# Reshaping a nanobody against a Faecalicoccus tail assembly chaperone

A glutamine stands out on this target, a tail assembly chaperone from Faecalicoccus: the backbone of the starting nanobody's CDR3 loop runs alongside it and hydrogen-bonds to it. Nearby lie nonpolar helix surfaces and a cluster of acidic side chains. All structures and binding effects here come from computation rather than measurement.

Target sequence: MKAIELTINGEVYKLVAGFGFLREINSKAKVQLDDIKQEKKVGMTLYFASLIDGDVEALADVIDMLNKGQTPRLKRSDVEDYIVDDDTDIDALFKTVIDFLSQANVSKKAMETLRGTMDQSKANQ

Starting nanobody: QVQLQESGGGLVQPGGSLRLSCAASGSILSFPVMGWYRQPPGKQREWVATIILTDNTDYADSVKGRFAISRDNAKNTVYLQMNDLKPEDTAVYYCNALRPRSSSWGQGTQVTVSS

Co-folded model of the target and the binder:
Amino acid sequence: MKAIELTINGEVYKLVAGFGFLREINSKAKVQLDDIKQEKKVGMTLYFASLIDGDVEALADVIDMLNKGQTPRLKRSDVEDYIVDDDTDIDALFKTVIDFLSQANVSKKAMETLRGTMDQSKANQ
Amino acid sequence: QVQLQESGGGLVQPGGSLRLSCAASGSILSFPVMGWYRQPPGKQREWVATIILTDNTDYADSVKGRFAISRDNAKNTVYLQMNDLKPEDTAVYYCNALRPRSSSWGQGTQVTVSS
């Protein structure tokens, strides 16, 4: 599954999991590391683990990155406002994004590995 | 948010070994990327090693083959095994724990390699 649609305040936005998304997520991770040389690409682990952990900032970041380059372009502030709105089913929003990344060819192996690691670590607590 | 405490530094002769520990006050599972950095005397802080939640590791060229990063999730601790130490490894070593929009740093532990 390469793309899904997300409806925010009555407008439909396309979320696309392609190589553009991979480059964007790793570019953002590199900025977070403060220009320190890091040769392995860690973007999917950084953002997906936080997403699975229920981090709303990671949810907003991932939605924004998945929509980058699409028309209509989702404003980051609109994603944030949607997330904080009490009428929004936040659990459903997390599930929609996580399920998409778990099925998309560019991200499903990373998601599968990461969920296995987090489940094993949770069982050892 | 999470507090990090490094330990295991000290004075060692060239060719010696040290194992650094970074104990976290909470779950390191909340920090998908953890790493070690160092600041040599009079120089900027530089990256040493990274471990991610799926246990992939990466190292700076200057330490590859000599240093090994590892993680114990049950003890909420990250380690840096340092072997074949050289005078240029002298630095304060810092542990770092990373989320997309936040990072935590320890206070550092001094490693001195001197003949």
């Amino acid at each position: 599954m390469k793309a899904i649609e997300l409806t925010i305040n009555g407008e439909v936005y396309k979320l696309v999991a392609g190589f553009g998304f991979l480059r964007e997520i790793n570019s953002k991770a590199k900025v977070q590391l403060d220009d320190i040389k890091q040769e392995k690409k860690v973007g999917m682990t950084l953002y997906f683990a936080s997403l699975i952990d229920g981090d709303v900032e990671a949810l907003a970041d991932v939605i924004d990155m998945l929509n980058k380059g699409q028309t209509p372009r989702l404003k980051r502030s609109d994603v944030e406002d949607y997330i904080v709105d009490d009428d929004t089913d936040i659990d459903a929003l997390f599930k929609t994004v996580i399920d998409f990344l778990s099925q998309a060819n560019v991200s499903k192996k990373a998601m599968e590995t990461l969920r296995g690691t987090m489940d094993q670590s949770k069982a050892n607590q | 948010q999470v507090q990090l405490q490094e330990s295991g530094g000290g004075l060692v002769q060239p060719g010696g070994s040290l194992r650094l520990s970074c104990a976290a006050s909470g779950s390191i599972l909340s920090f998908p990327v953890m790493g070690w950095y160092r600041q040599p005397p009079g120089k900027q802080r530089e990256w040493v090693a990274t471990i991610i939640l799926t246990d992939n590791t990466d190292y700076a060229d200057s330490v590859k083959g000599r240093f090994a990063i590892s993680r114990d999730n049950a003890k909420n601790t990250v380690y840096l095994q340092m072997n074949d130490l050289k005078p240029e490894d002298t630095a304060v070593y810092y542990c770092n724990a990373l989320r997309p929009r936040s990072s935590s740093w320890g206070q550092g532990t001094q490693v001195t390699v001197s003949s």

Numbering is sequential along each chain, not by an antibody scheme, and the glutamine is target Q32. Each variant adds one binder mutation to the current lead, the best design so far, and is compared with it.

## 1. R101Q

Under R101Q, the predicted affinity of this binder hardly moves. In CDR3, the arginine forms salt bridges with target E57 and D61 but also sits near the positive target R76. Glutamine gives up both the attraction and the repulsion, and its backbone hydrogen-bonds to target Q32. These changes may roughly cancel. The starting design remains the current lead.

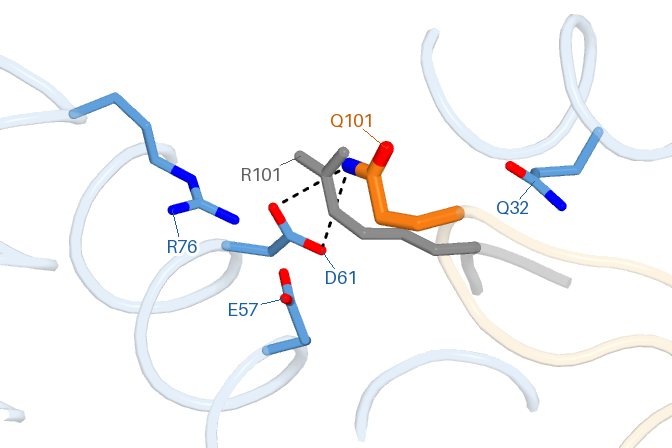
R101Q is shown with the old side chain in gray, the new one in orange, and target Q32, E57, D61 and R76 in blue. In every panel, a dashed line is a polar contact in that particular model; only those that persist from model to model count as bonds in the text.

## 2. S103N

S103N makes predicted binding stronger. Neither serine nor asparagine holds a steady target contact at this CDR3 position, and elsewhere binder L53 loses its contact with target L114. The contacts do not explain the gain, though an effect on loop shape is possible. S103N is carried forward.

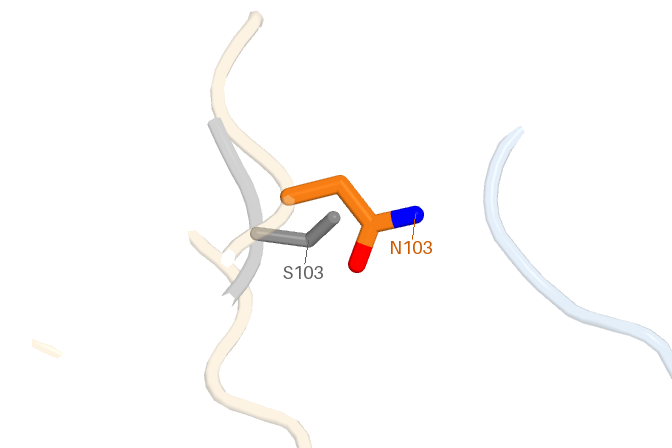
S103N is shown with no target residue close enough to be drawn.

## 3. P100V

With P100V, the binder is predicted to underperform the current lead. Proline in CDR3 rests against target L46, Y47 and S50, and valine reaches the same residues. Since the partners are unchanged, the difference may lie in the backbone: proline's ring restricts rotation and could hold the loop in a shape suited to this surface. Proline stays.

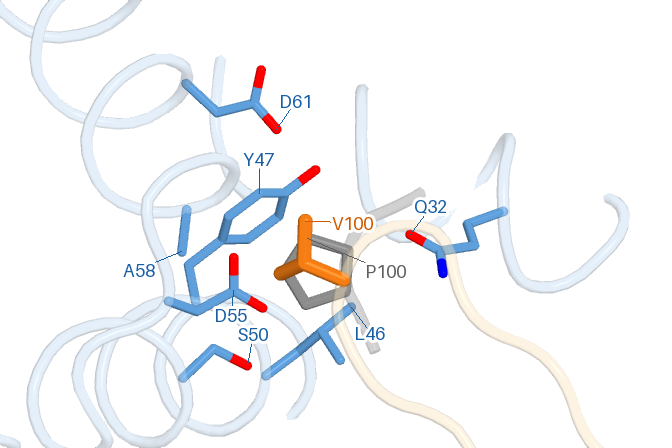
P100V is shown among target residues including L46, Y47 and S50.

## 4. L29I

Were the binder to take on L29I, the expected result would be a loss of binding strength. This CDR1 leucine lies against target S121, while isoleucine touches both S121 and K122. The added contact does not account for the decline. Isoleucine branches closer to the backbone, which may suit the loop less well, and the lead keeps leucine.

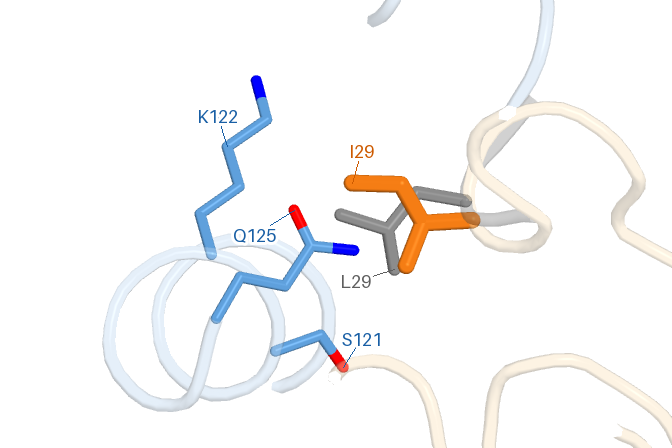
L29I is shown beside target S121, K122 and Q125.

## 5. D58S

When D58S is introduced, the modelled complex is weaker. The CDR2 aspartate only grazes target Q38, and serine makes similarly faint contact with target Q38 and K40. Removing a negative charge beside a lysine-rich stretch might matter, but such light contacts offer no firm explanation. The mutation is dropped.

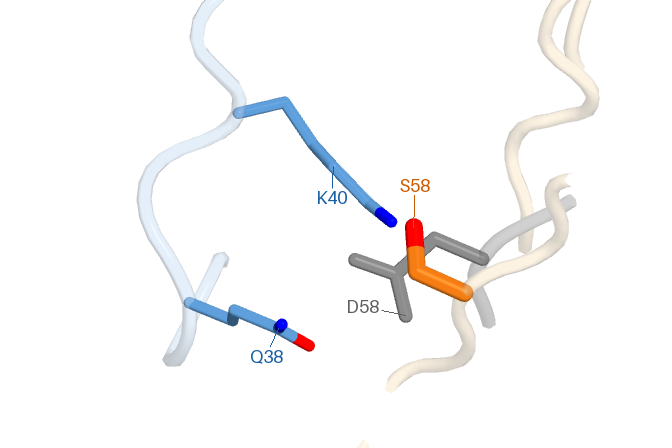
D58S is shown near target Q38 and K40.

## 6. L98V

When you put L98V into the binder, predicted affinity for the target rises. Leucine in CDR3 only brushes target Q32, L33 and L46, whereas the smaller valine settles against them. Binder V33, I52 and P100 also gain contacts, with target L33, K41 and A58 respectively. A shorter side chain may let the surrounding surfaces come closer together. L98V joins S103N in the current lead.

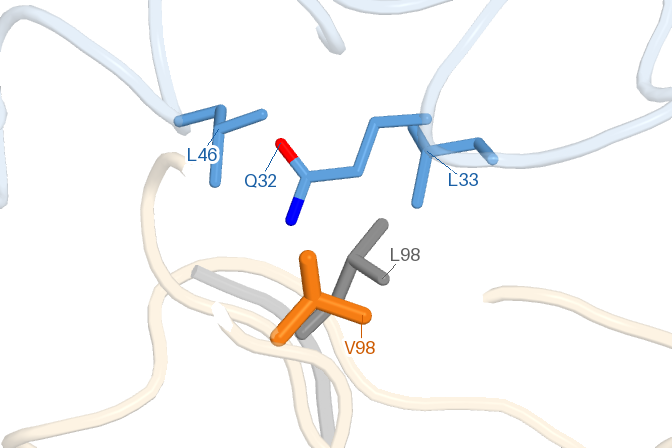
L98V is shown with target Q32, L33 and L46.

## 7. D58T

Under D58T, computed affinity stays about level. In this lead the aspartate lightly touches target K37. Threonine sits against target K37 and Q38 and hydrogen-bonds to the backbone of E39. These contacts, which serine did not make, may compensate for the lost charge, but they bring no clear advantage and aspartate is retained.

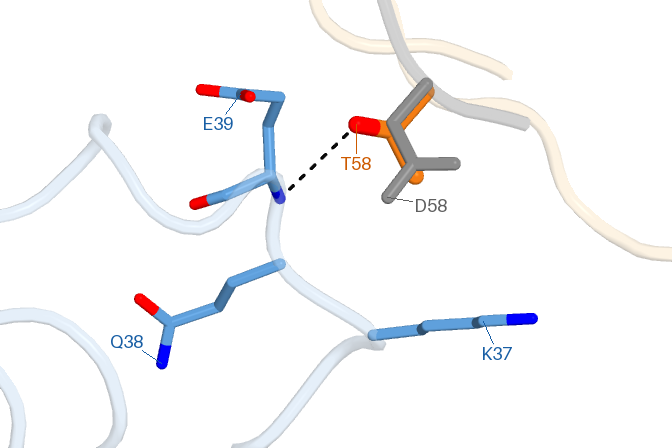
D58T is shown alongside target K37, Q38 and E39.

## 8. I52L

I52L strengthens binding in the prediction. Both isomers contact target K41, V42 and T45 from CDR2, so the visible changes lie elsewhere. Binder W47 gains target D35, and binder D58 now rests against target K37 and hydrogen-bonds to Q38, although binder V33 loses target L33. Leucine's shape may seat the nanobody better against this target loop. The current lead now carries I52L, L98V and S103N.

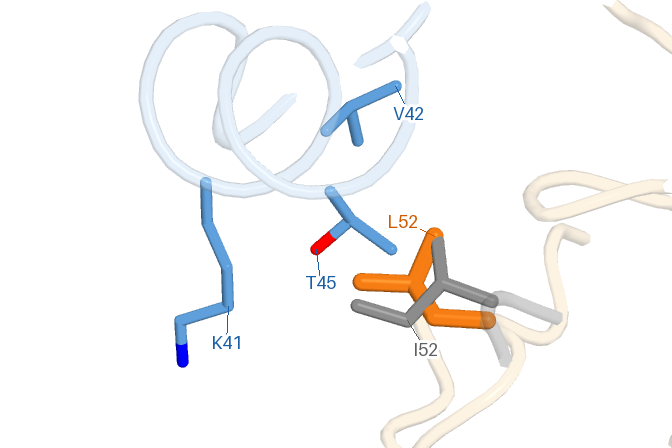
I52L is shown with target K41, V42 and T45.

## 9. L53R

With L53R, the binder is predicted to fall far short of the current lead. The CDR2 leucine lies against target M118. Arginine keeps that contact, reaches target A49 and forms a salt bridge with target D53, but binder V33 loses target V42 and binder W47 loses target D35 and K37. Fitting a long, charged side chain onto a nonpolar patch probably costs more than the salt bridge returns. Leucine stays.

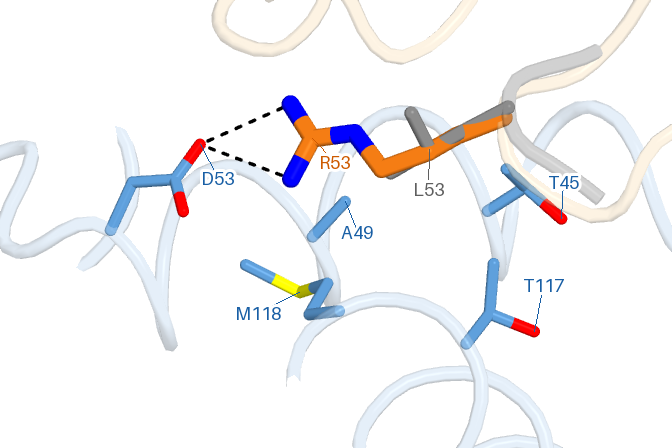
L53R is shown among target T45, A49, D53, T117 and M118.

## 10. R101L

Were the binder to take on R101L, the predicted result would be a large loss of binding. The arginine now lies against target D61 and R76, forming a salt bridge with D61 despite the nearby positive charges of target K28 and R76. Leucine keeps only the backbone hydrogen bond to target Q32 and is not adopted. Glutamine was tolerated without the salt bridge in the starting design, so the trouble may be a nonpolar group in highly charged surroundings.

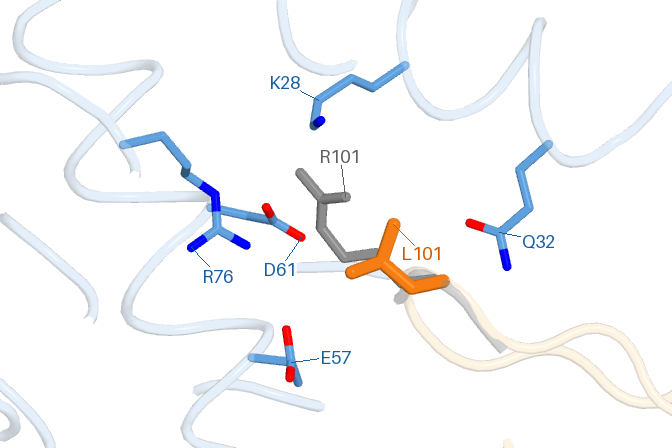
R101L is shown with target K28, Q32, E57, D61 and R76.

## 11. S102E

When S102E is introduced, the computed complex is much weaker. The backbone of this CDR3 serine hydrogen-bonds to target Q32, whereas glutamate loses the bond and only skims that residue. New hydrogen bonds from binder S30 and N73 do not rescue the variant. The larger, charged side chain may pull the backbone out of position, and serine is kept.

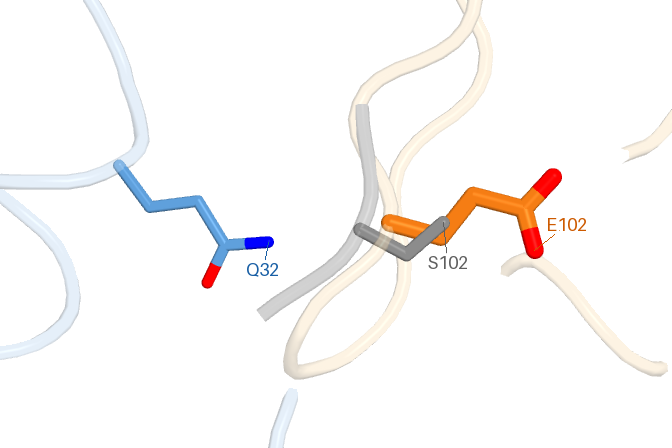
S102E is shown beside target Q32.

## 12. S102P

When you put S102P into the binder, predicted affinity falls sharply. The backbone hydrogen bond to target Q32 disappears, and proline finds no steady contact in its place. Proline lacks a backbone amide hydrogen and restricts the chain's geometry, either of which could break the bond. The lead is unchanged.

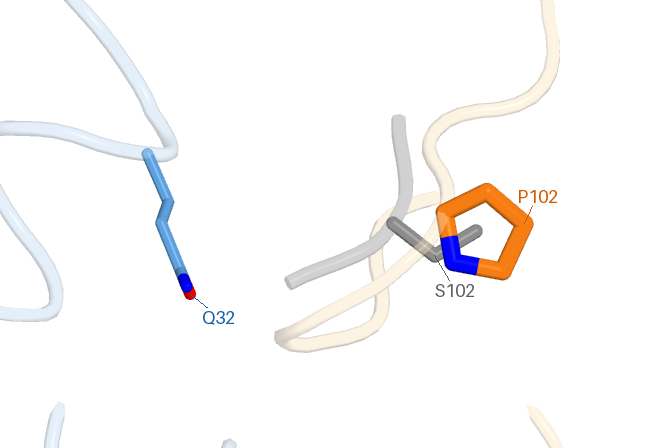
S102P is shown with target Q32.

## 13. R101M

Under R101M, modelled affinity moves steeply downward. Methionine preserves the backbone bond to target Q32 but loses arginine's salt bridge with target D61 and its packing against D61 and R76. Length and flexibility seem insufficient here. Together with the leucine and glutamine variants, this suggests a need for a polar tip. Arginine remains.

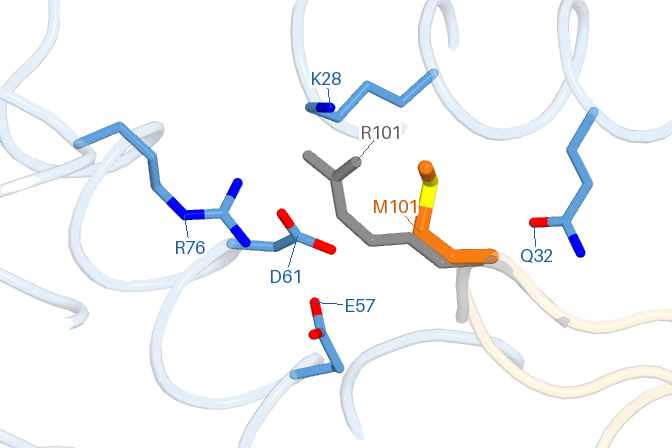
R101M is shown among target K28, Q32, E57, D61 and R76.

## 14. R99H

R99H makes predicted binding far weaker. This CDR3 arginine forms salt bridges with target D53 and D55. Histidine keeps the backbone bond to target Q32 and hydrogen-bonds to D55, but the salt bridges are gone. Being shorter and mostly uncharged at neutral pH, it is probably a poor partner for these aspartates. The mutation is set aside.

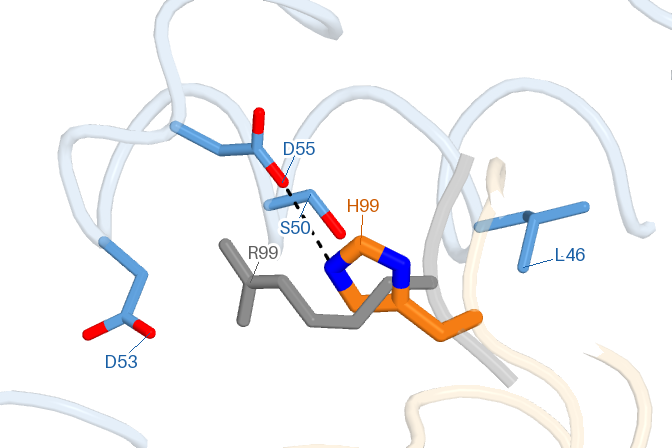
R99H is shown with target L46, S50, D53 and D55.

## 15. D58K

Carrying D58K, the binder is expected to underperform the current lead by a wide margin. The aspartate now forms a salt bridge with target K37 and a hydrogen bond with Q38. Lysine merely brushes target K37 and E39, and neighboring binder Y59 loses its backbone bond to K37. Reversing the charge likely pushes this target loop away, and the lead keeps aspartate.

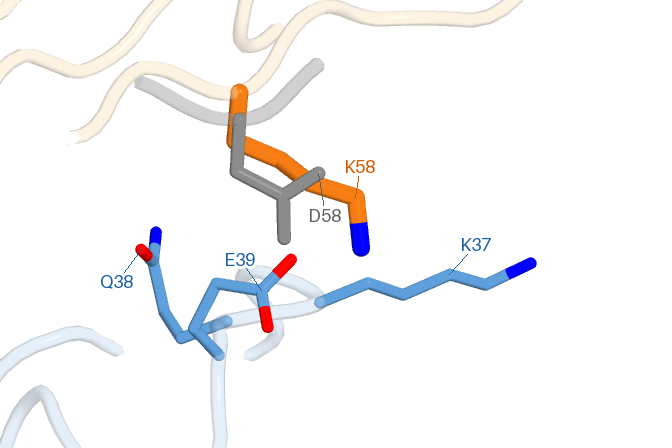
D58K is shown near target K37, Q38 and E39.

## 16. S102N

Were the binder to adopt S102N, the computed result would be weaker binding. Asparagine loses serine's backbone bond and hardly reaches target Q32. Binder N103 gains a hydrogen bond to that glutamine, which may explain why the loss is milder than with glutamate or proline. Serine again stays.

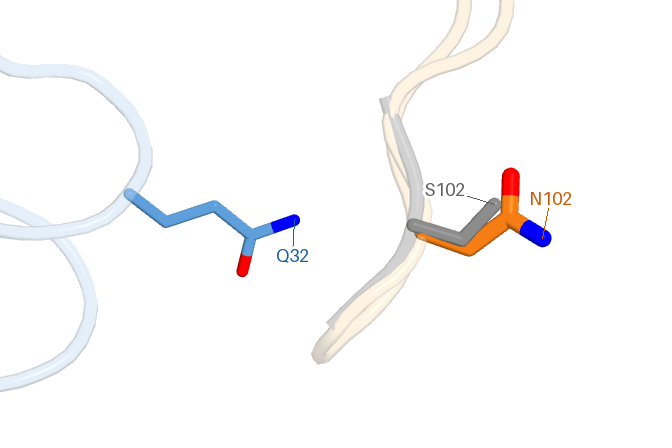
S102N is shown next to target Q32.

## 17. L29S

When L29S is introduced, the predicted complex is far weaker. Leucine spans target S121 and Q125, while the small, polar serine makes only glancing contact with S121. Farther away, binder W47 and D58 lose their packing against target K37. Since isoleucine also fell short, both leucine's bulk and its shape appear to matter, and it is retained.

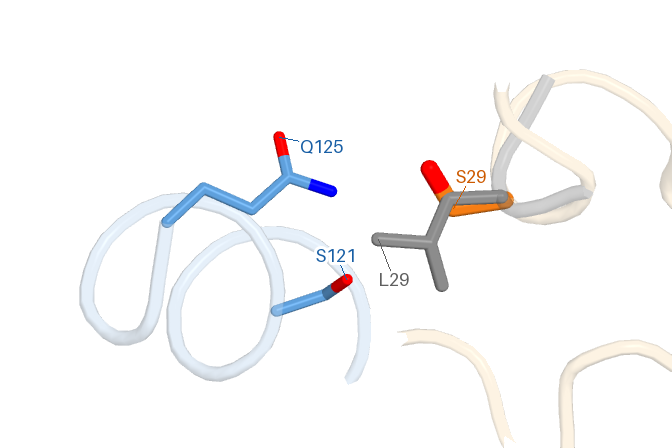
L29S is shown with target S121 and Q125.

## 18. N96F

When you put N96F into the binder, its expected affinity falls. At the base of CDR3, asparagine only grazes target L33. Phenylalanine reaches target I36, but binder L29, V33 and W47 lose target Q125, V42 and D35 respectively. The bulky ring may gain its contact by shifting the rest of the interface. It is not carried forward.

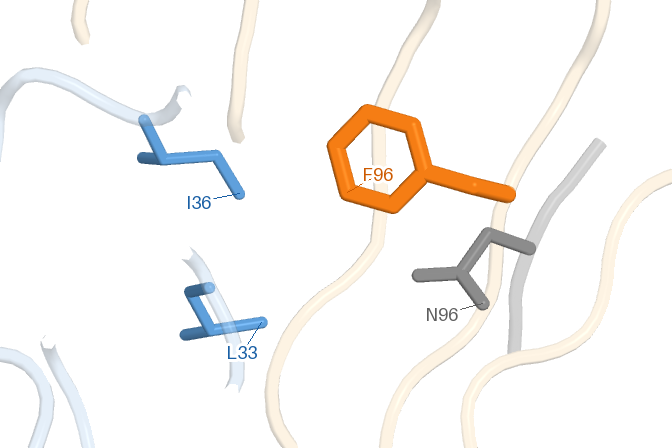
N96F is shown beside target L33 and I36.

## The final design

The best design overall carries I52L, L98V and S103N. It is predicted to bind far better than the starting nanobody, and its interface is modelled with confidence.

Final sequence: QVQLQESGGGLVQPGGSLRLSCAASGSILSFPVMGWYRQPPGKQREWVATILLTDNTDYADSVKGRFAISRDNAKNTVYLQMNDLKPEDTAVYYCNAVRPRSNSWGQGTQVTVSS

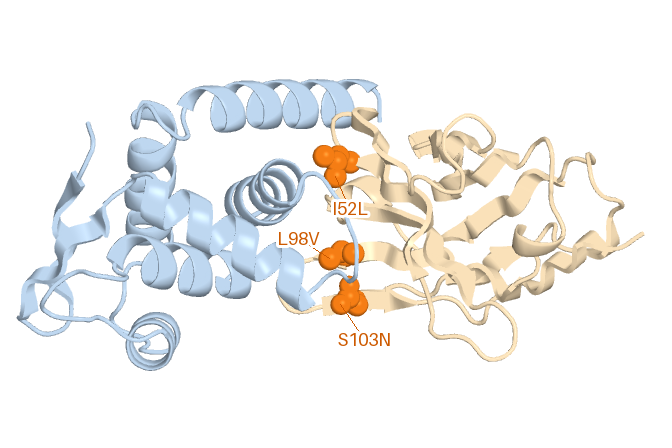
The whole final complex is shown with the target in pale blue, the binder in pale orange, and the side chains changed by I52L, L98V and S103N as orange spheres.

## What this target wants from a binder

The predictions favor a CDR3 that hydrogen-bonds to target Q32 through the backbone of binder R99, R101 and S102. Serine suits position 102, where every replacement tried loses that bond. Asparagine is preferred to serine at 103 and bonds to the backbone of target Q32 in the final model, although that contact is absent when the mutation first appears.

For packing, they favor fit over size. Binder V98 and P100 meet the surface around target L46, binder L52 lies against target K41, V42 and T45, and binder L53 and L29 cover target M118 and S121 respectively. Binder P32, V33 and W47 also line the interface, but no variant tests them.

Among the polar contacts, they favor arginine at binder 99 facing target D53 and D55, and arginine at 101 facing target D61, with glutamine comparable in the starting design. Aspartate at binder 58 suits target K37, with threonine comparable in an earlier lead.

The predictions argue against nonpolar side chains at binder 101, positive charge at 53 or 58, serine at 29 or 58, and histidine at 99. They also disfavor isoleucine at 29, valine at 100 and phenylalanine at 96, even though each of these keeps or adds local packing.